Substitutions in a minibinder against a PadR family regulator

The target was a PadR family transcriptional regulator from an unclassified Vulcanisaeta.

Target sequence: MSQKALNRLMAKLTKENLWIYVVKLLMERPMYGYEIAREVRERFNINITNVGVYVVLYKMERDGLVETFMSDGSKMYRLSRKPWSFG

Starting binder sequence: MKLSKEELIKAATEFVKESKAELEDLLDTAFKSPENIDSRFDIIIEFLNQRKKKLKEFARALQSQ

Modelled complex:
């Protein structure tokens, strides 16, 4: 009971705000998806799976927050040049 | 004075609710001052880090009983 409630509350502060951490990382430089997943876990101590990170990246691209391009045969991510609308 | 497990969970829930409300305000401020967006996001990240640490304190209090 109590452990599940706390896990749910922790997810509300971390996983549900993952897009904020991704924006901060991409302010520094474009990154591959695996780099973003690594940085989120190592730099910000967010407990999330690789699949969870790619789901967030897909949603961010769909919503216009990030763009993708190919580099060395793999998809790279960067912040969109369009006006930001976060919400 | 020691809080019951139920009281601790309620306090943690309210803490997260308050954290989300303040996060919305910090984000609104960041977008209204885009020339400082990088430093504003530093503030937001530190805020989230401190709120995460506090929630871990609630977790430890629940387990210590």
């Amino acid at each position: 009971m109590s452990q599940k409630a706390l896990n749910r509350l922790m997810a509300k502060l971390t996983k549900e705000n993952l897009w904020i951490y991704v924006v901060k990382l991409l302010m520094e430089r474009p990154m591959y998806g695996y780099e973003i997943a690594r940085e989120v876990r190592e730099r910000f101590n967010i407990n999330i799976t690789n699949v969870g990170v790619y789901v967030v990246l897909y949603k961010m691209e769909r919503d216009g927050l990030v763009e993708t391009f190919m580099s060395d045969g793999s998809k790279m991510y960067r912040l969109s040049r369009k006006p930001w609308s976060f919400g | 004075m020691k809080l019951s497990k139920e009281e601790l969970i309620k306090a943690a829930t309210e803490f997260v609710k308050e954290s989300k409300a303040e996060l919305e305000d910090l984000l609104d401020t960041a977008f209204k001052s885009p020339e400082n967006i990088d430093s504003r996001f530093d503030i937001i990240i530190e805020f989230l880090n401190q709120r995460k640490k506090k929630l871990k304190e609630f977790a430890r209090a629940l387990q210590s009983q």

All structures and effects described here were computed, and none was confirmed by experiment.

The first mutant changed V to L at position 16, in the binder's first helix, and F to V at position 41, in its second. V16 had rested against target L9, K12 and L13, and F41 against target I20, V23 and M27. Following these substitutions, predicted binding was severely impaired relative to the starting design, which remained the baseline. No reliable complex emerged. Losing the aromatic ring may have emptied a hydrophobic patch, although leucine could also have crowded its site.

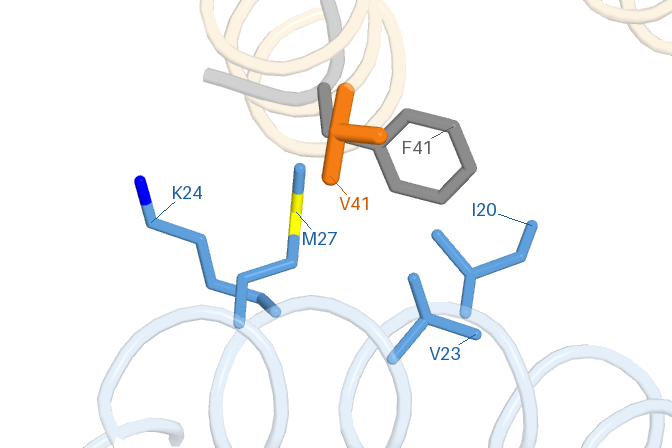
F to V at position 41 beside target I20, V23, K24 and M27, with the old side chain gray, the new one orange and target residues blue. Here and below, any dashes link polar atoms that lie close in one sampled model; the discussion ignores those that don't recur across predictions.

Next came N to Q at position 49 and L to Y at position 62, both in the second helix. N49 had no stable partner, while L62 lay against target S2 and L6. The pair seemed to leave predicted affinity higher, and this mutant became the baseline. Q49 packed against target Y21 and F44, hydrogen bonding to Y21 and the F44 backbone, while Y62 kept leucine's partners. Glutamine's extra methylene probably brought its amide within reach, though neither substitution was tested alone.

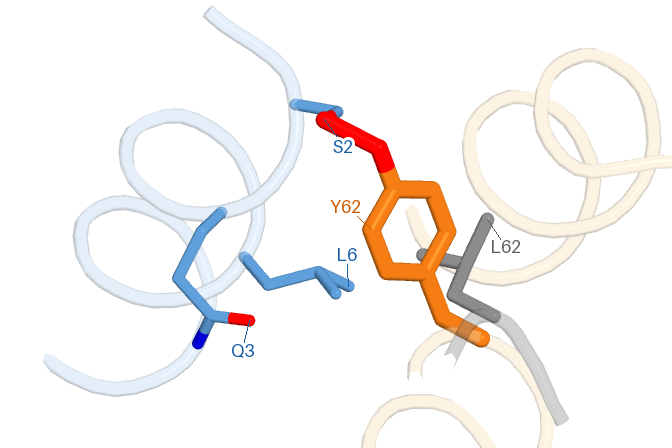
L to Y at position 62, near target S2, Q3 and L6.

Another mutant combined A to G at position 12, D to E at 42, Y to A at 62 and Q to F at 63. A12 had grazed target L6 and L9, D42 formed a salt bridge with target K24, and Q63 hydrogen bonded to target Q3. This variant was expected to bind far less tightly than the baseline. E42 kept the bridge and F63 packed on target Q3 and L6, but A62 scarcely reached L6. Lost tyrosine packing and a helix loosened by glycine were both plausible causes.

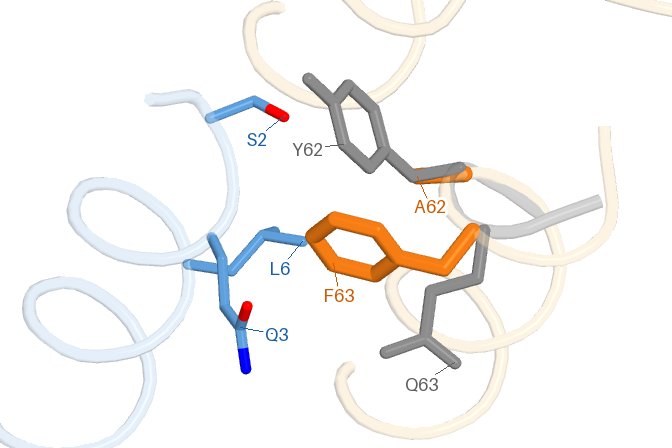
Y to A at position 62 and Q to F at 63, near target S2, Q3 and L6.

E to A at position 24 and F to L at 58, both without steady target contacts, accompanied I to L at 37 and K to R at 52. I37 had touched target M27, while K52 packed on target M10 and T14 and hydrogen bonded to the backbone of F44 and N45. Following these changes, modelled binding was essentially unchanged, and the baseline stood. L37 also reached target W84, and R52 kept the backbone bonds and added one to T14, suggesting that similar side chains could fill both roles.

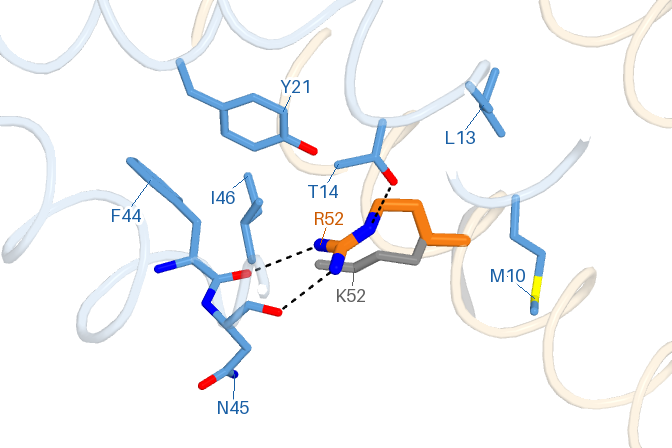
K to R at position 52, among target M10, T14, F44 and N45.

The next substitutions were V to A at position 16, L to T at 27, F to V at 41 and D to M at 42. Of these residues, L27 had covered target W19 and I20 from the first helix. Predicted affinity fell far below the baseline. A16 retained only target L9, neither T27 nor V41 reached I20, and M42 could not form a salt bridge. Shrinking three hydrophobic residues at once probably left the interface underpacked.

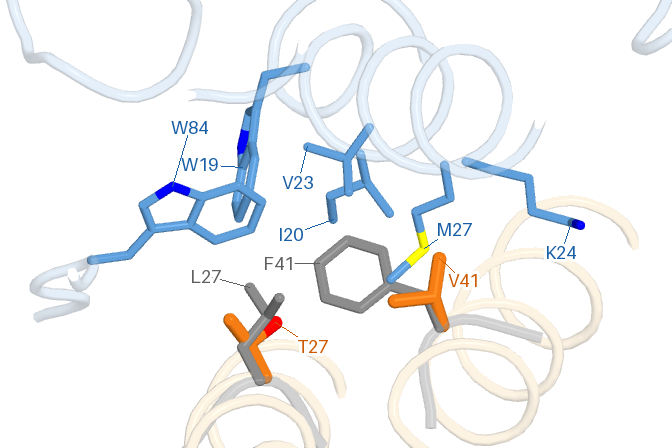
F to V at position 41 and L to T at 27, around target W19, I20, V23 and M27.

A further mutant carried A to M at position 12, K to M at 20, F to L at 41 and I to V at 45. K20 had sat near the like charge of target K12, and I45 against target I20, Y21, K24 and F44. The variant was predicted to bind much more weakly. Both methionines found hydrophobic partners, but L41 touched only target K24, and binder positions 41, 45 and 48 all lost target I20. Uncovering that residue may have outweighed the added packing.

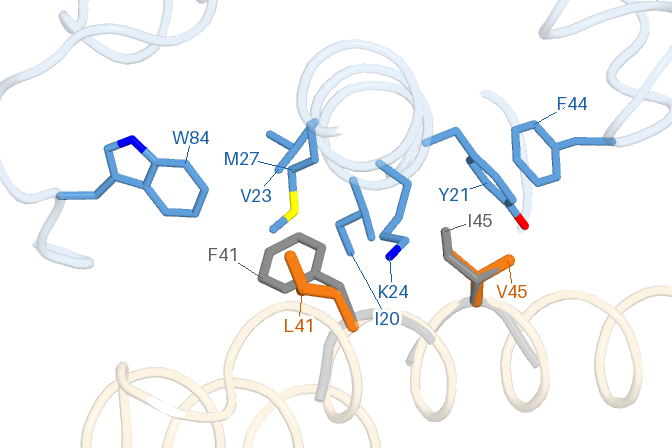
I to V at position 45 and F to L at 41, around target I20, Y21, K24 and M27.

I to L at position 37, beside target M27, was then paired with I to V at 45, beside target I20 and Y21. With these substitutions, the complex showed about the same computed binding, and the baseline was kept. V45 lost I20 but held target Y21, K24 and F44. Valine was thus tolerated and was unlikely to explain the preceding loss by itself.

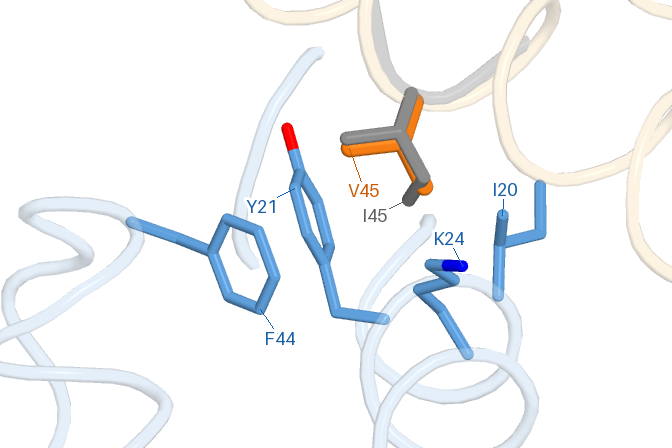
I to V at position 45, beside target I20, Y21, K24 and F44.

The following mutant changed I to S at position 9, L to W at 23, L to E at 27 and D to S at 38. I9 had contacted target S2, A5 and L6, both leucines touched target I20, and D38 bridged to target K24. These changes appeared to lower predicted affinity drastically. The complex could not be modelled with confidence. A charge at position 27 and a bulky ring at 23 probably suited the closely packed, nonpolar surface poorly.

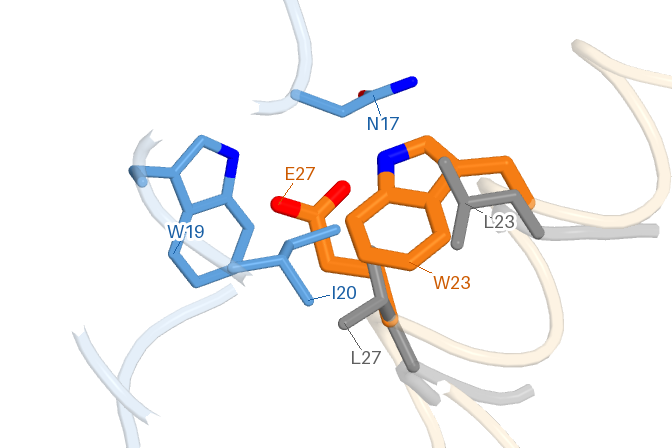
L to W at position 23 and L to E at 27, laid onto the earlier design's pose near target N17, W19 and I20.

V to E at position 16 came with F to A at 31, D to N at 42 and K to H at 56. F31 had nestled among target W19, W84 and F86, while K56 only brushed target M10. This variant was expected to bind less tightly than the baseline. The new glutamate approached the target's own E16, A31 kept only F86, and N42 reduced the K24 salt bridge to a hydrogen bond. Charge repulsion and lost aromatic packing could each have contributed.

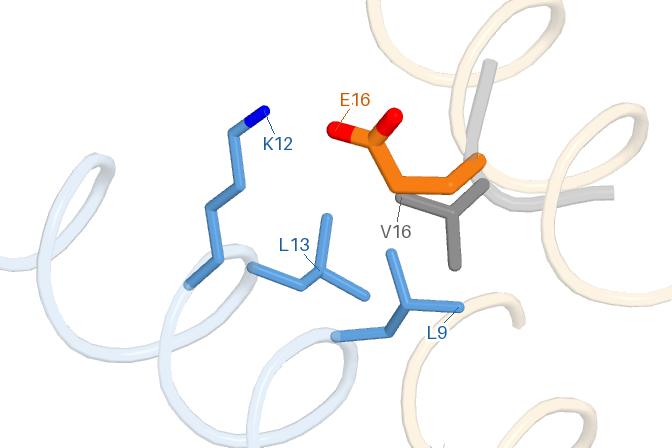
V to E at position 16, beside target L9, K12 and L13.

Four substitutions in the second helix followed: D to M at position 38, R to F at 51, K to S at 52 and K to F at 56. R51 had only skimmed target L13, whereas D38 and K52 made polar contacts. After these changes, predicted binding was greatly impaired. No dependable pose was obtained, so the cause stayed unclear, although serine was probably too short to replace lysine's packing.

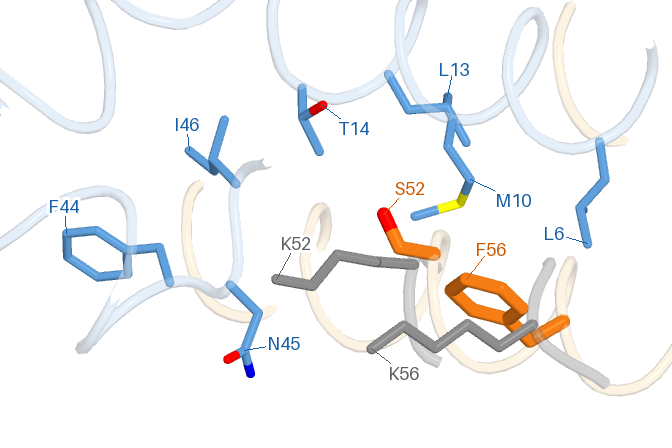
K to S at position 52 and K to F at 56, near target L6, M10, L13 and T14.

Another mutant introduced A to Y at position 12, K to Q at 20, L to Y at 23 and K to Y at 52, replacing residues near target L6, K12, I20 and T14, respectively. The combination left computed affinity much lower. Y23 hydrogen bonded to target W19, but Y52 made only glancing contacts, binder L27 lost target I20, and binder V16 and L55 lost target L9. The three large rings may have pushed the helices out of close contact.

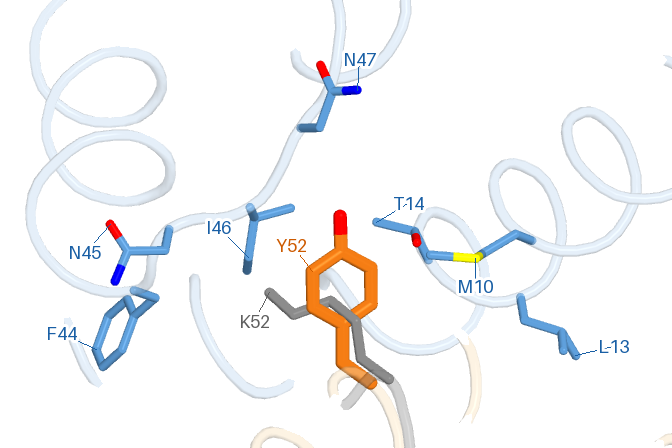
K to Y at position 52, near target M10, T14, N45 and N47.

R to M at position 51 and K to M at 52 replaced the basic residues beside target L13, M10 and T14. The variant was predicted to bind about as well as the baseline, which was retained. M52 packed on M10 without the backbone hydrogen bonds, and M51 grazed target N17. Neither the positive charges nor those bonds appeared essential.

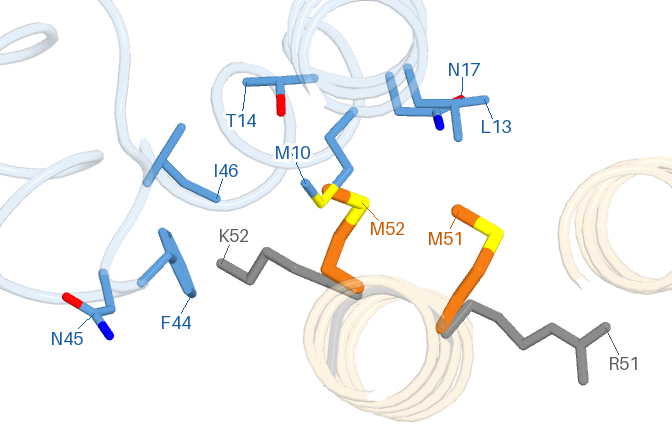
K to M at position 52 and R to M at 51, near target M10, L13, T14 and N17.

S to T at position 19 altered a residue just touching target L13, and I to S at 43 one with no steady partner. Following this pair, modelled binding was about the same, and the baseline stayed. T19 packed on L13, but one added methyl group apparently mattered little.

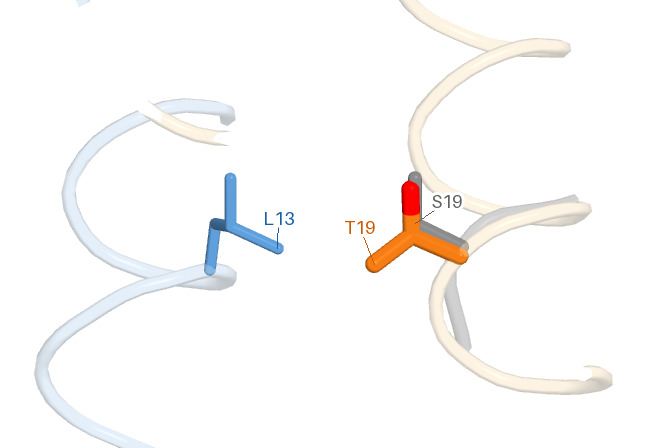
S to T at position 19, beside target L13.

D to Q at position 38 then accompanied I to V at 45, both replacing neighbors of target K24. Predicted affinity seemed to stay where it was, and neither substitution was carried forward. Q38 gave up the salt bridge but still touched target M27. That bridge looked dispensable, perhaps because binder D42 also paired with K24.

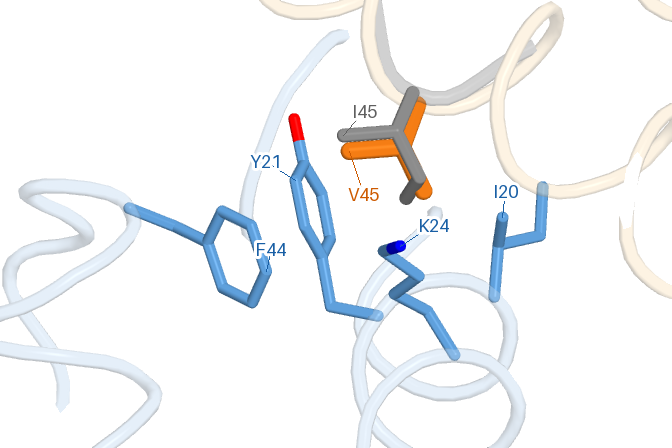
I to V at position 45, among target I20, Y21, K24 and F44.

L to H at position 23 and Y to Q at 62 replaced residues packed on target I20 and on target S2 and L6, respectively. This variant was expected to bind far more weakly. It yielded no trustworthy pose, possibly because both substitutions put more polar groups against hydrophobic partners.

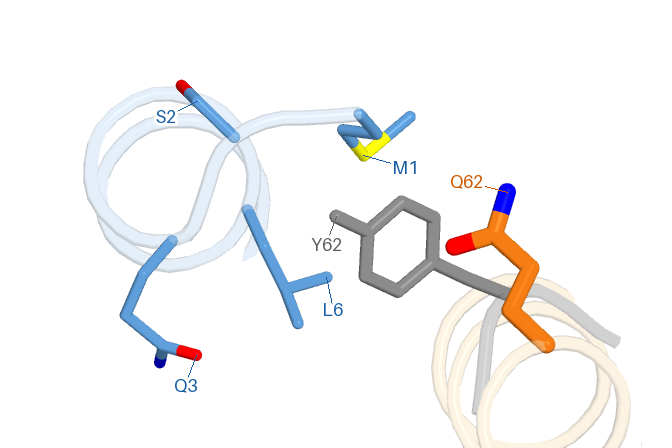
Y to Q at position 62, near target M1, S2, Q3 and L6.

Next were I to R at position 9, near target L6, and L to R at 55, where leucine had lain against target L9, M10 and L13. With both arginines present, computed binding was sharply impaired. R9 touched only target M1, and both R55 and binder V16 lost target L9. The nonpolar face of this target helix probably offered nothing to compensate buried charges.

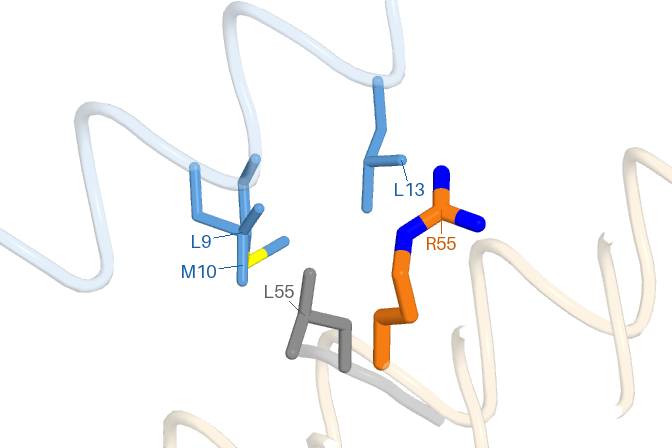
L to R at position 55, beside target L9, M10 and L13.

D to M at position 38 was also combined with I to H at 45, again at the two sites touching target K24. Predicted affinity ended up far lower. H45 kept target Y21, K24 and F44, but binder I37 and F41 lost target M27. Since glutamine at 38 and valine at 45 had been tolerated, an awkwardly fitting polar ring was a plausible cause, although methionine could not be excluded.

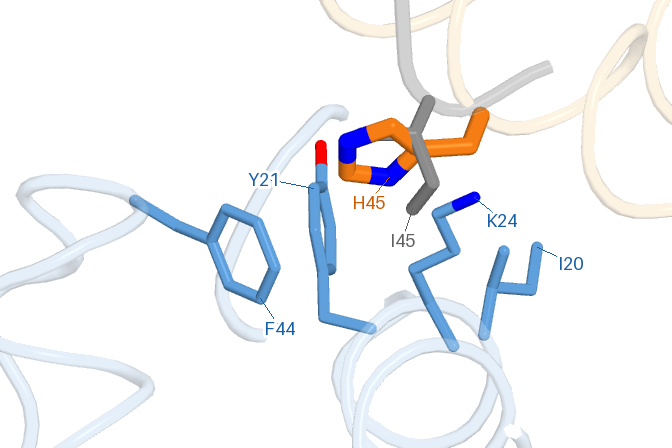
I to H at position 45, beside target I20, Y21, K24 and F44.

S to D at position 33, a loop residue without steady target contacts, came with I to L at 37, D to R at 38 and K to I at 52. I37 and D38 had touched target M27, and K52 had spanned target M10, T14 and the F44 backbone. The variant was predicted to bind more tightly and became the baseline. L37 and R38 kept M27, I52 packed on target L13 and T14, and binder K20 bridged to target E16. Compact hydrophobic packing may have more than repaid the lost polar bonds, but no single substitution could be credited.

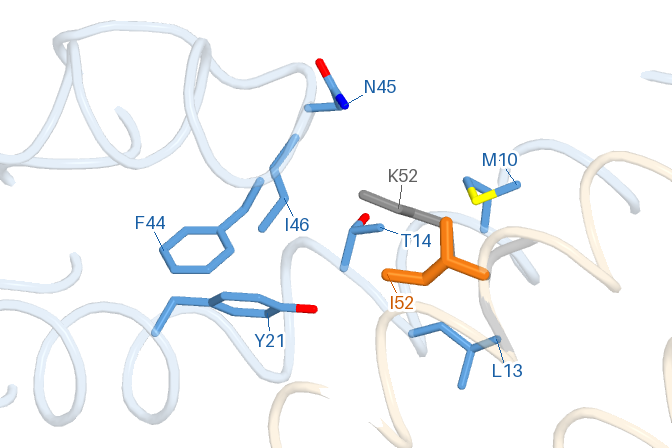
K to I at position 52, among target M10, L13, T14 and F44.

On this baseline, L to Y at position 23 and I to W at 52 replaced residues touching target I20 and target L13 and T14, respectively. Following these substitutions, modelled binding was severely impaired. Y23 hydrogen bonded to target N17 and W19, and W52 reached target N45 and I46, yet binder positions 23, 27 and 48 all lost target I20. The rings probably won peripheral contacts at the expense of central packing.

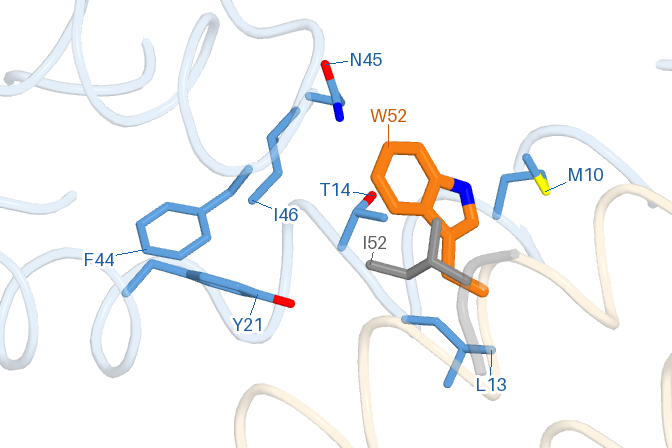
I to W at position 52, near target M10, T14, N45 and I46.

The best design overall therefore carried D33, L37, R38, Q49, I52 and Y62. It had a confidently modelled interface and was predicted to bind better than the starting design.

Final binder sequence: MKLSKEELIKAATEFVKESKAELEDLLDTAFKDPENLRSRFDIIIEFLQQRIKKLKEFARAYQSQ

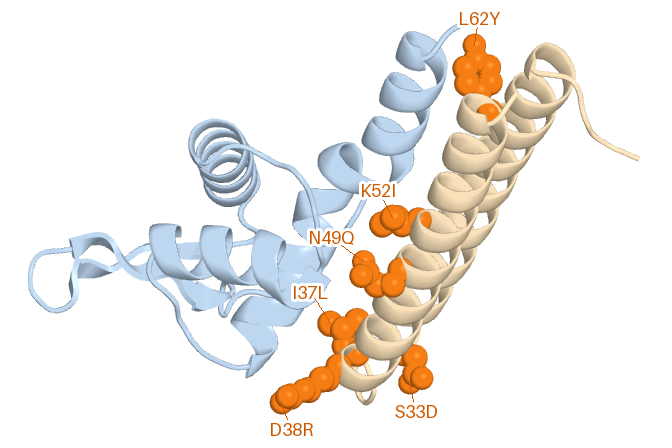
The final complex, with the target pale blue, the binder pale orange and side chains that differ from the start as orange spheres.

The predictions favored a closely fitted hydrophobic face on two binder helices. L23, L27, F41, I44, I45 and L48 surrounded target I20, while V16 and L55 covered target L9 and L13. F31 met target W84 and F86, and I9 and Y62 covered the target's N-terminal end. Polar support came from Q49 at target Y21 and F44, D42 at target K24, and K20 at target E16.

Position 52 accepted lysine, arginine, methionine or isoleucine, position 45 isoleucine or valine, and position 37 isoleucine or leucine, while position 38 did not need its negative charge. Although the substitutions were always tested in groups, the predictions argued against shrinking F41, placing rings at 23, 45 or 52, and putting charges at 9, 16, 27 or 55.